# Fitting a nanobody to a DUF488 protein from Sulfobacillus

How do you grip a surface where oily side chains lie among charged and polar ones? Burying hydrophobic groups is favorable, but a polar group stripped of its water needs a new partner. That is the problem posed by this largely helical site on a DUF488 domain-containing protein from Sulfobacillus.

The target sequence: MRAILIARIKEGTPSDFYRILVDRLWPRGIRKDQTFWQEWLPEVAPSTQLRRYFHGHWDDLDTFRIRYLHELRNNTSSQLQRLFTLVQTRPVALLTFSRDIERSQVPILREFLKREAHDE

The starting binder, a 116-residue nanobody: QVQLQESGGGLVQPGGSLRLSCAASGDVLKIIYMGWYRQSPGKQRELVATIYGDGATEHVYSVKGRFTISRENAKNAWYLQMNSLKPEDTGVYYCHAKAIGQPRSWGQGTQVTVSS

Numbering is sequential along each chain, not by an antibody scheme. All structures here are computed, as is every verdict on whether binding rises, falls or holds; nothing is measured. Each mutant is built on the best design so far, the current lead, and compared with it.

## I32N

Can asparagine stand in for the binder's I32, which rests against the target's F84 and E116 from CDR1? The mutant scores far below the starting design. The model cannot place it reliably, so there are no new contacts to read. A small polar amide is probably a poor cover for the phenylalanine ring.

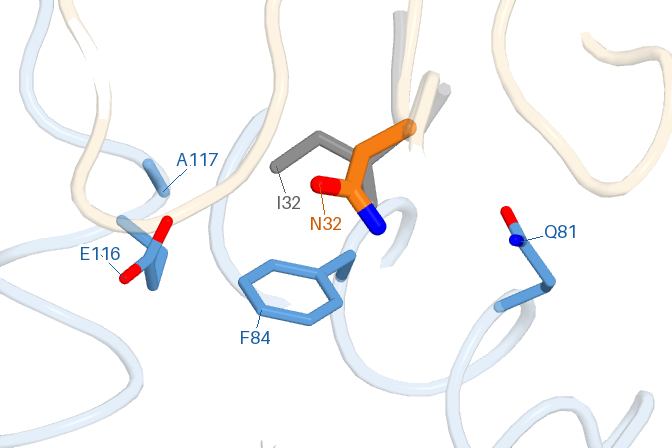
I32N laid onto the earlier design's pose near target Q81, F84, E116 and A117, with the old side chain gray, the new one orange and target residues blue. Dashes in these pictures mark polar contacts in a single prediction; a bond that most other predictions lack is treated as absent in the text.

## Y33K

Next door, the binder's Y33 leans on the target's Q88, so what does lysine do there? It is predicted to improve binding, and the mutant becomes the current lead. K33 forms a salt bridge with the target's D119. A flexible polar chain may suit these surroundings better than a bulky ring.

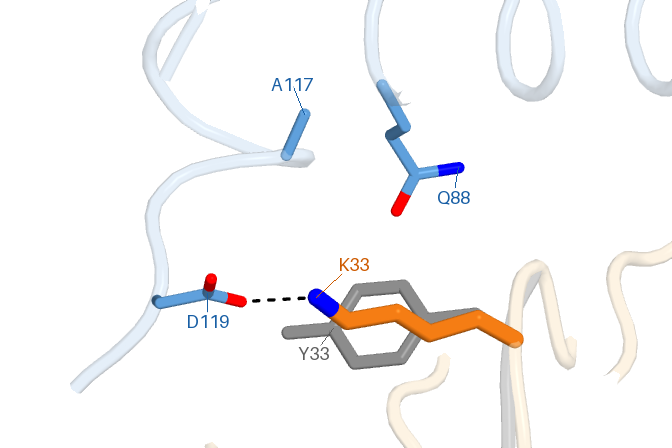
Y33K with target Q88, A117 and D119.

## G53N

In CDR2, the binder's G53 only grazes the target's Q81 and T85. Is there room for asparagine? The mutant ranks lower. N53 hydrogen-bonds to target Q81, and the backbones of binder L29 and I32 gain bonds to target Q81 and Q88, but binder D54 loses its bond to target T85. The added side chain seems to disturb the fit more than these bonds repay.

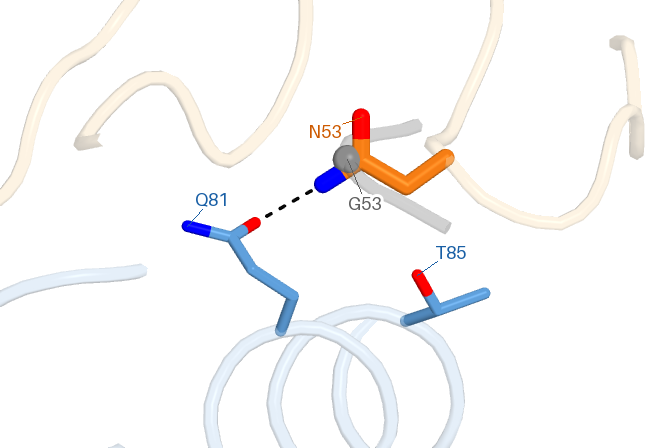
G53N with target Q81 and T85.

## K30R

The binder's K30, in CDR1, hydrogen-bonds to the backbone of the target's R73. Does arginine make a difference? The replacement is predicted to be neutral, and the current lead stands. R30 makes the same bond, which either long, positive side chain can apparently supply.

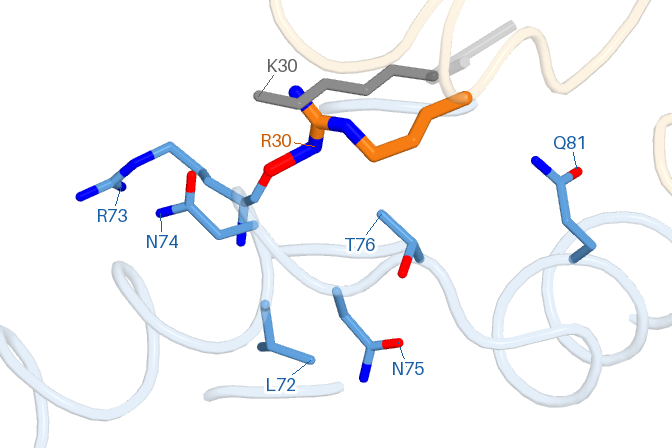
K30R beside target R73, N74, T76 and Q81.

## G53I

What about isoleucine where the binder's G53 skims target Q81 and T85? This mutant is predicted to bind far worse, although I53 does settle against target Q81. With both a polar and a hydrophobic replacement losing ground, the position probably needs glycine's small size or backbone freedom.

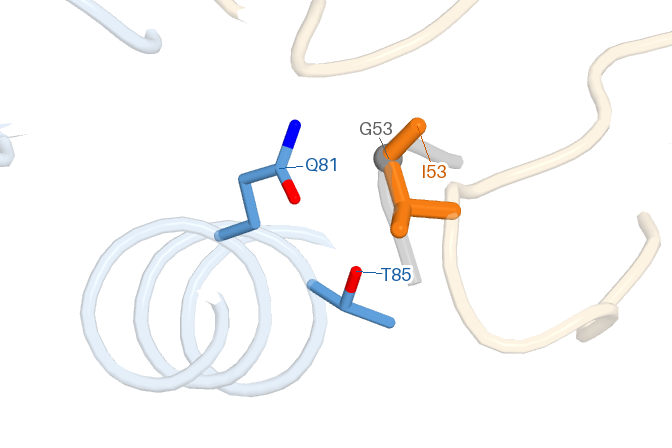
G53I with target Q81 and T85.

## K33S

What happens when serine replaces the binder's K33, the salt-bridge partner of target D119? The mutant ranks about level with the current lead, which keeps its lysine. S33 and the backbone of binder I32 both hydrogen-bond to target Q88, and binder R104 settles against target E120. The salt bridge thus looks dispensable, and the earlier gain may owe more to trading tyrosine for a slimmer polar residue.

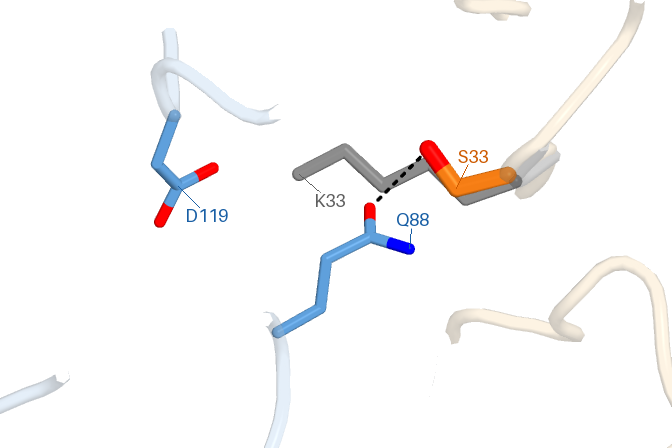
K33S with target Q88 and D119.

## I32Y, Y52W and I100L

The binder's I32 touches target F84, its Y52 lies on target T85, Q88 and T89, and its I100, in CDR3, meets target F84, F112 and E116. How do tyrosine, tryptophan and leucine fare in their respective places? Together they are predicted to be strongly deleterious, and no dependable pose emerges. Reshaping so much packing at once may spoil the fit, but no single replacement can be blamed.

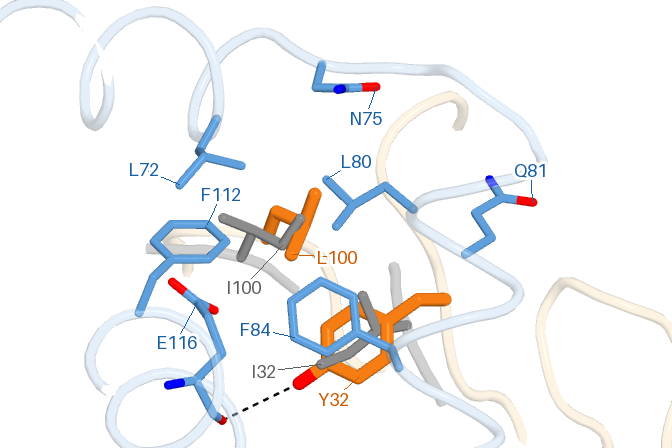
I100L and I32Y among target residues including L80, Q81, F84, F112 and E116.

## K30R, D54L and G101K

Binder K30 bonds to the backbone of target R73, and the backbone of binder G101 bonds to target E116. Binder D54 sits against target R82 and T85, with a salt bridge to the first and a hydrogen bond to the second. What comes of changing all three? The mutant scores far below the current lead, and its placement is uncertain. K30R was neutral alone, so suspicion falls on the other two: leucine cannot make aspartate's polar bonds, and lysine adds bulk where there was none.

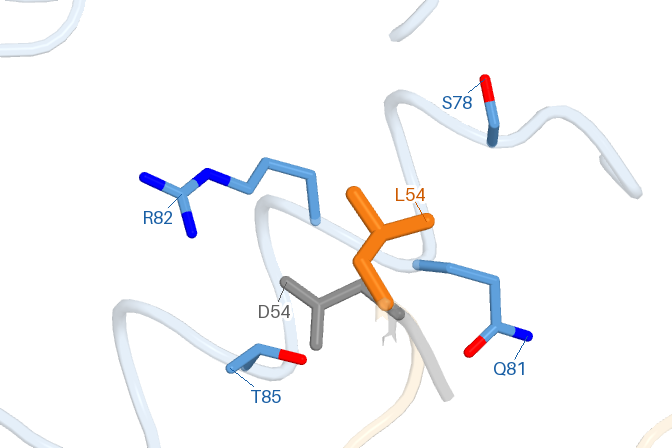
D54L laid onto the earlier design's pose, with target S78, Q81, R82 and T85.

## I32H, D54N and P103K

Binder I32 covers target F84, D54 pairs with target R82 and T85, and P103 brushes target E120. Do histidine, asparagine and lysine suit these spots? The combination is predicted to impair binding severely, with no trustworthy model of the complex. A more polar residue at 32 and the lost charge at 54 are both plausible causes, but their effects cannot be separated.

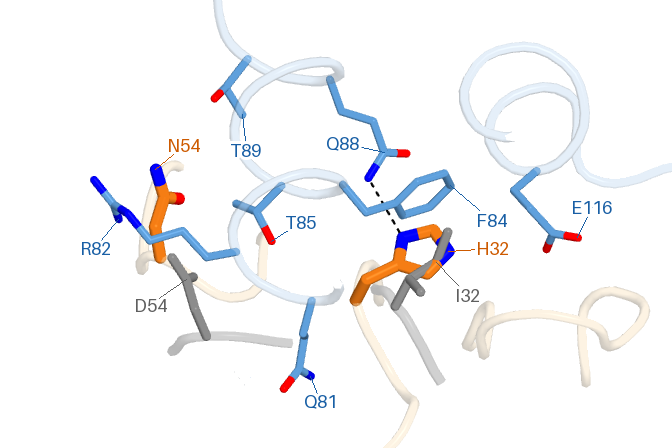
I32H and D54N with target residues including R82, F84, T85 and E116.

## R104K

In CDR3, the binder's R104 forms a salt bridge with target D119 and a backbone hydrogen bond to target E120. How does lysine compare? The ranking is essentially unchanged, and arginine stays. K104 lies against both acidic residues without those bonds, while the backbone of binder L29 gains a bond to target Q81. Exact pairing with the target's tail seems to matter little.

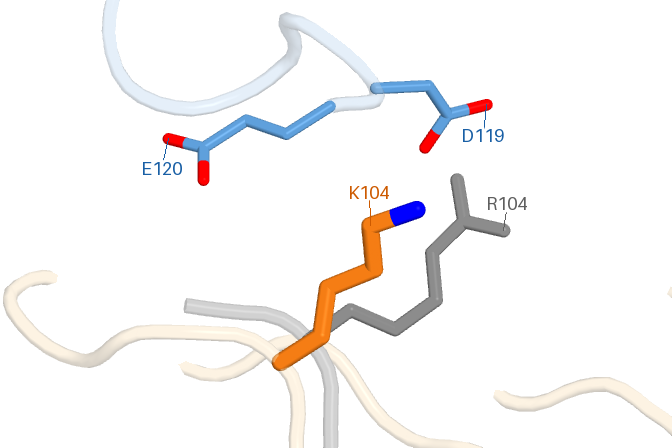
R104K with target D119 and E120.

## I32F

Can phenylalanine take over from the binder's I32 against target F84? It is predicted to bind about as well, and the current lead keeps isoleucine. F32 touches target F84, Q88, E116 and A117, while binder I100 loses touch with target E116. Given the asparagine result, hydrophobic character appears to count for more here than exact shape.

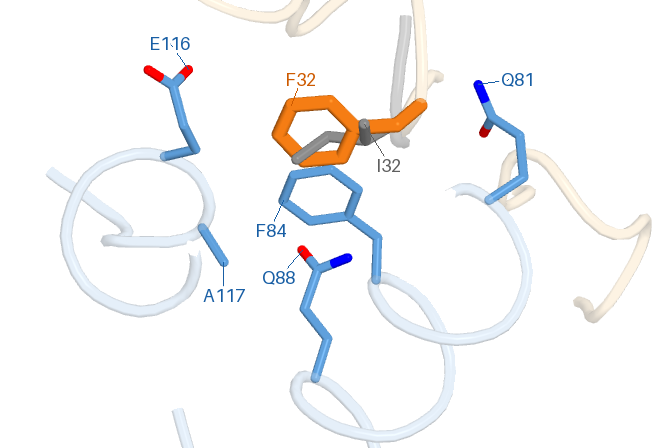
I32F with target Q81, F84, Q88, E116 and A117.

## I31Y

The binder's I31, in CDR1, hydrogen-bonds to target Q81 through its backbone. Does its side chain matter? The tyrosine mutant scores above the current lead and takes its place. Y31 itself hardly reaches Q81, and the backbone bond is gone. Binder I32 gains a backbone bond to target Q88 and contact with target E116, while binder I100 slips off target F112. Tyrosine may change how the loop sits, but the contacts do not clearly explain the gain.

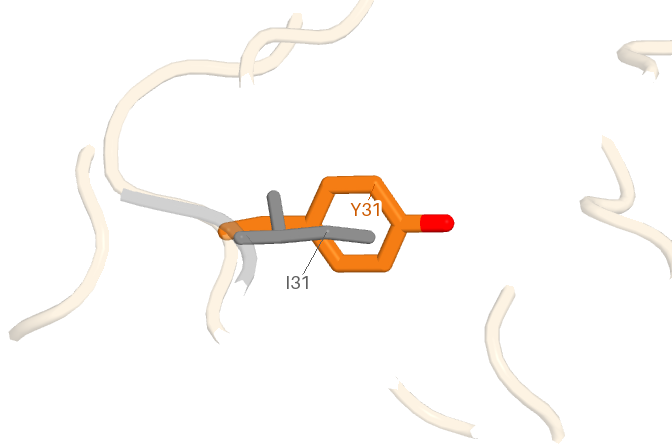
I31Y, with no target residue close enough to be drawn.

## L29R, K30Y and K33R

In the current lead, binder L29 has no stable partner, K30 bonds to the backbone of target R73 and touches T76, and K33 now only brushes target Q88. What does recasting these CDR1 positions do? The set is predicted to be beneficial, and all three replacements are carried forward.

R29 lies against target T76, and its backbone bonds to target Q81. Y30 gives up the R73 bond and rests on target N74 and T76. R33 hydrogen-bonds to target Q88 and the backbone of A117. Binder I32 also gains packing on target Q88, and I100 returns to target F112. Broader coverage of polar surface is a plausible reason, though no one replacement can claim the credit.

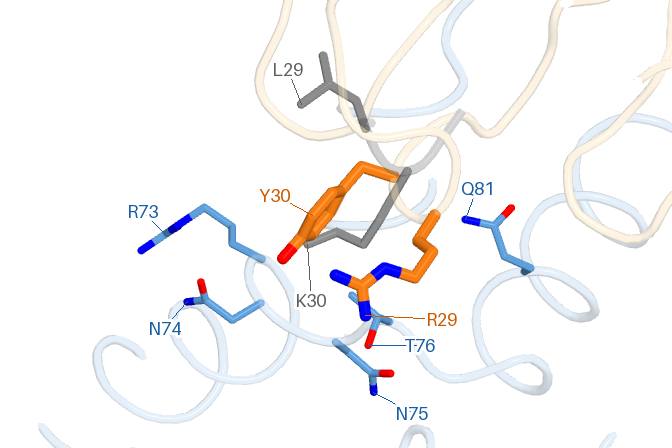
K30Y and L29R with target R73, N74, N75, T76 and Q81.

## I100F

The binder's I100 nestles against the target's F84 and F112. Would an aromatic ring suit these aromatic neighbors? The mutant ranks lower. F100 keeps F84 but trades F112 for target R73 and L80. Binder Y31 gains a backbone bond to target Q81, while I32 loses contact with target E116. The ring probably cannot fit where isoleucine does.

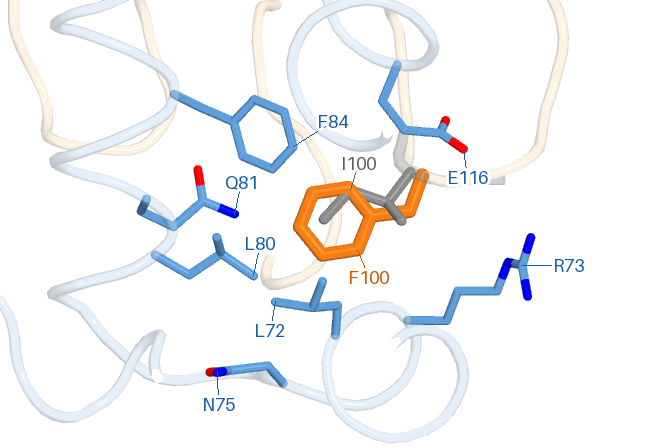
I100F with target residues including R73, L80, F84 and E116.

## G101D

Binder G101 bonds to target E116 through its backbone, so what does an aspartate side chain add? The replacement is predicted to impair binding. D101 keeps the bond and touches target R73, but it brings a negative charge close to E116, and binder I32 loses its packing on target Q88. Repulsion between the acids is a likely cost.

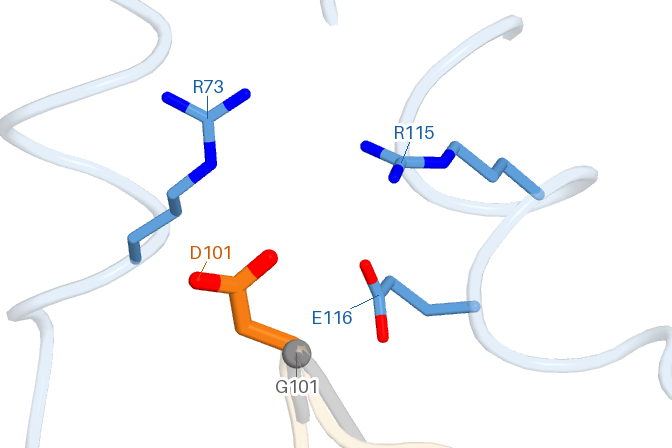
G101D with target R73, R115 and E116.

## E58Y

The binder's E58, in CDR2, only skims target T89. What does tyrosine do there? The change is predicted to be neutral and is not kept. Y58 finds no lasting contact, which suggests that the position lies outside the working interface.

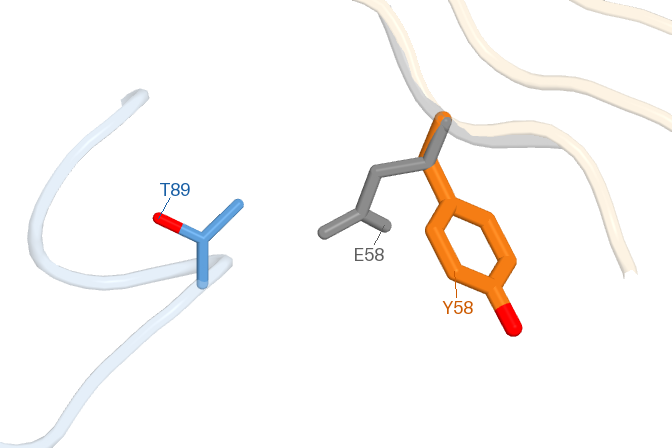
E58Y with target T89.

## What this target wants

The best design overall carries L29R, K30Y, I31Y and Y33R, all in CDR1. It ranks far above the start, and its interface is predicted with confidence.

Its sequence: QVQLQESGGGLVQPGGSLRLSCAASGDVRYYIRMGWYRQSPGKQRELVATIYGDGATEHVYSVKGRFTISRENAKNAWYLQMNSLKPEDTGVYYCHAKAIGQPRSWGQGTQVTVSS

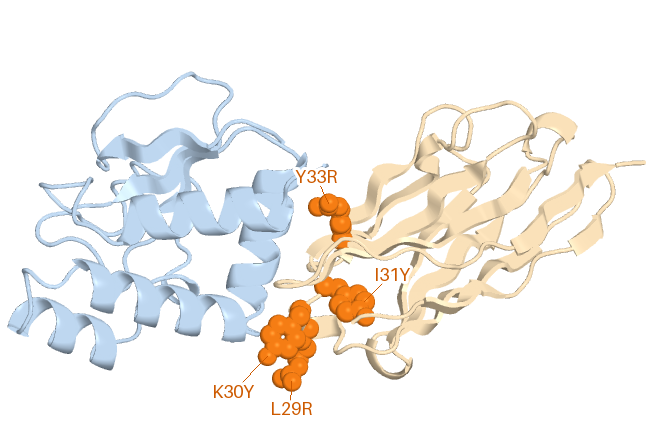
The whole final complex, with the target pale blue, the binder pale orange and the side chains that differ from the start as orange spheres.

The predictions favor a hydrophobic center over the target's F84 and F112: isoleucine or phenylalanine at binder position 32, and isoleucine rather than phenylalanine at 100. Around it, binder Y52 lies on target T85, Q88 and T89, D54 pairs with target R82 and T85, and K98 and the G101 backbone hold target E116. Keeping these is the cautious choice, though Y52 and D54 are never changed alone and K98 is never changed at all.

In CDR1, the models prefer lysine or serine to tyrosine at 33, near target Q88, and tyrosine to isoleucine at 31. R29 and Y30 by target T76, along with R33, are favored as a set. Binder positions 58 and 104 seem tolerant, on one replacement each.

The predictions argue against asparagine at 32, a side chain in place of G53, and an acid at 101 beside target E116. They reward new contacts only when the surrounding fit survives.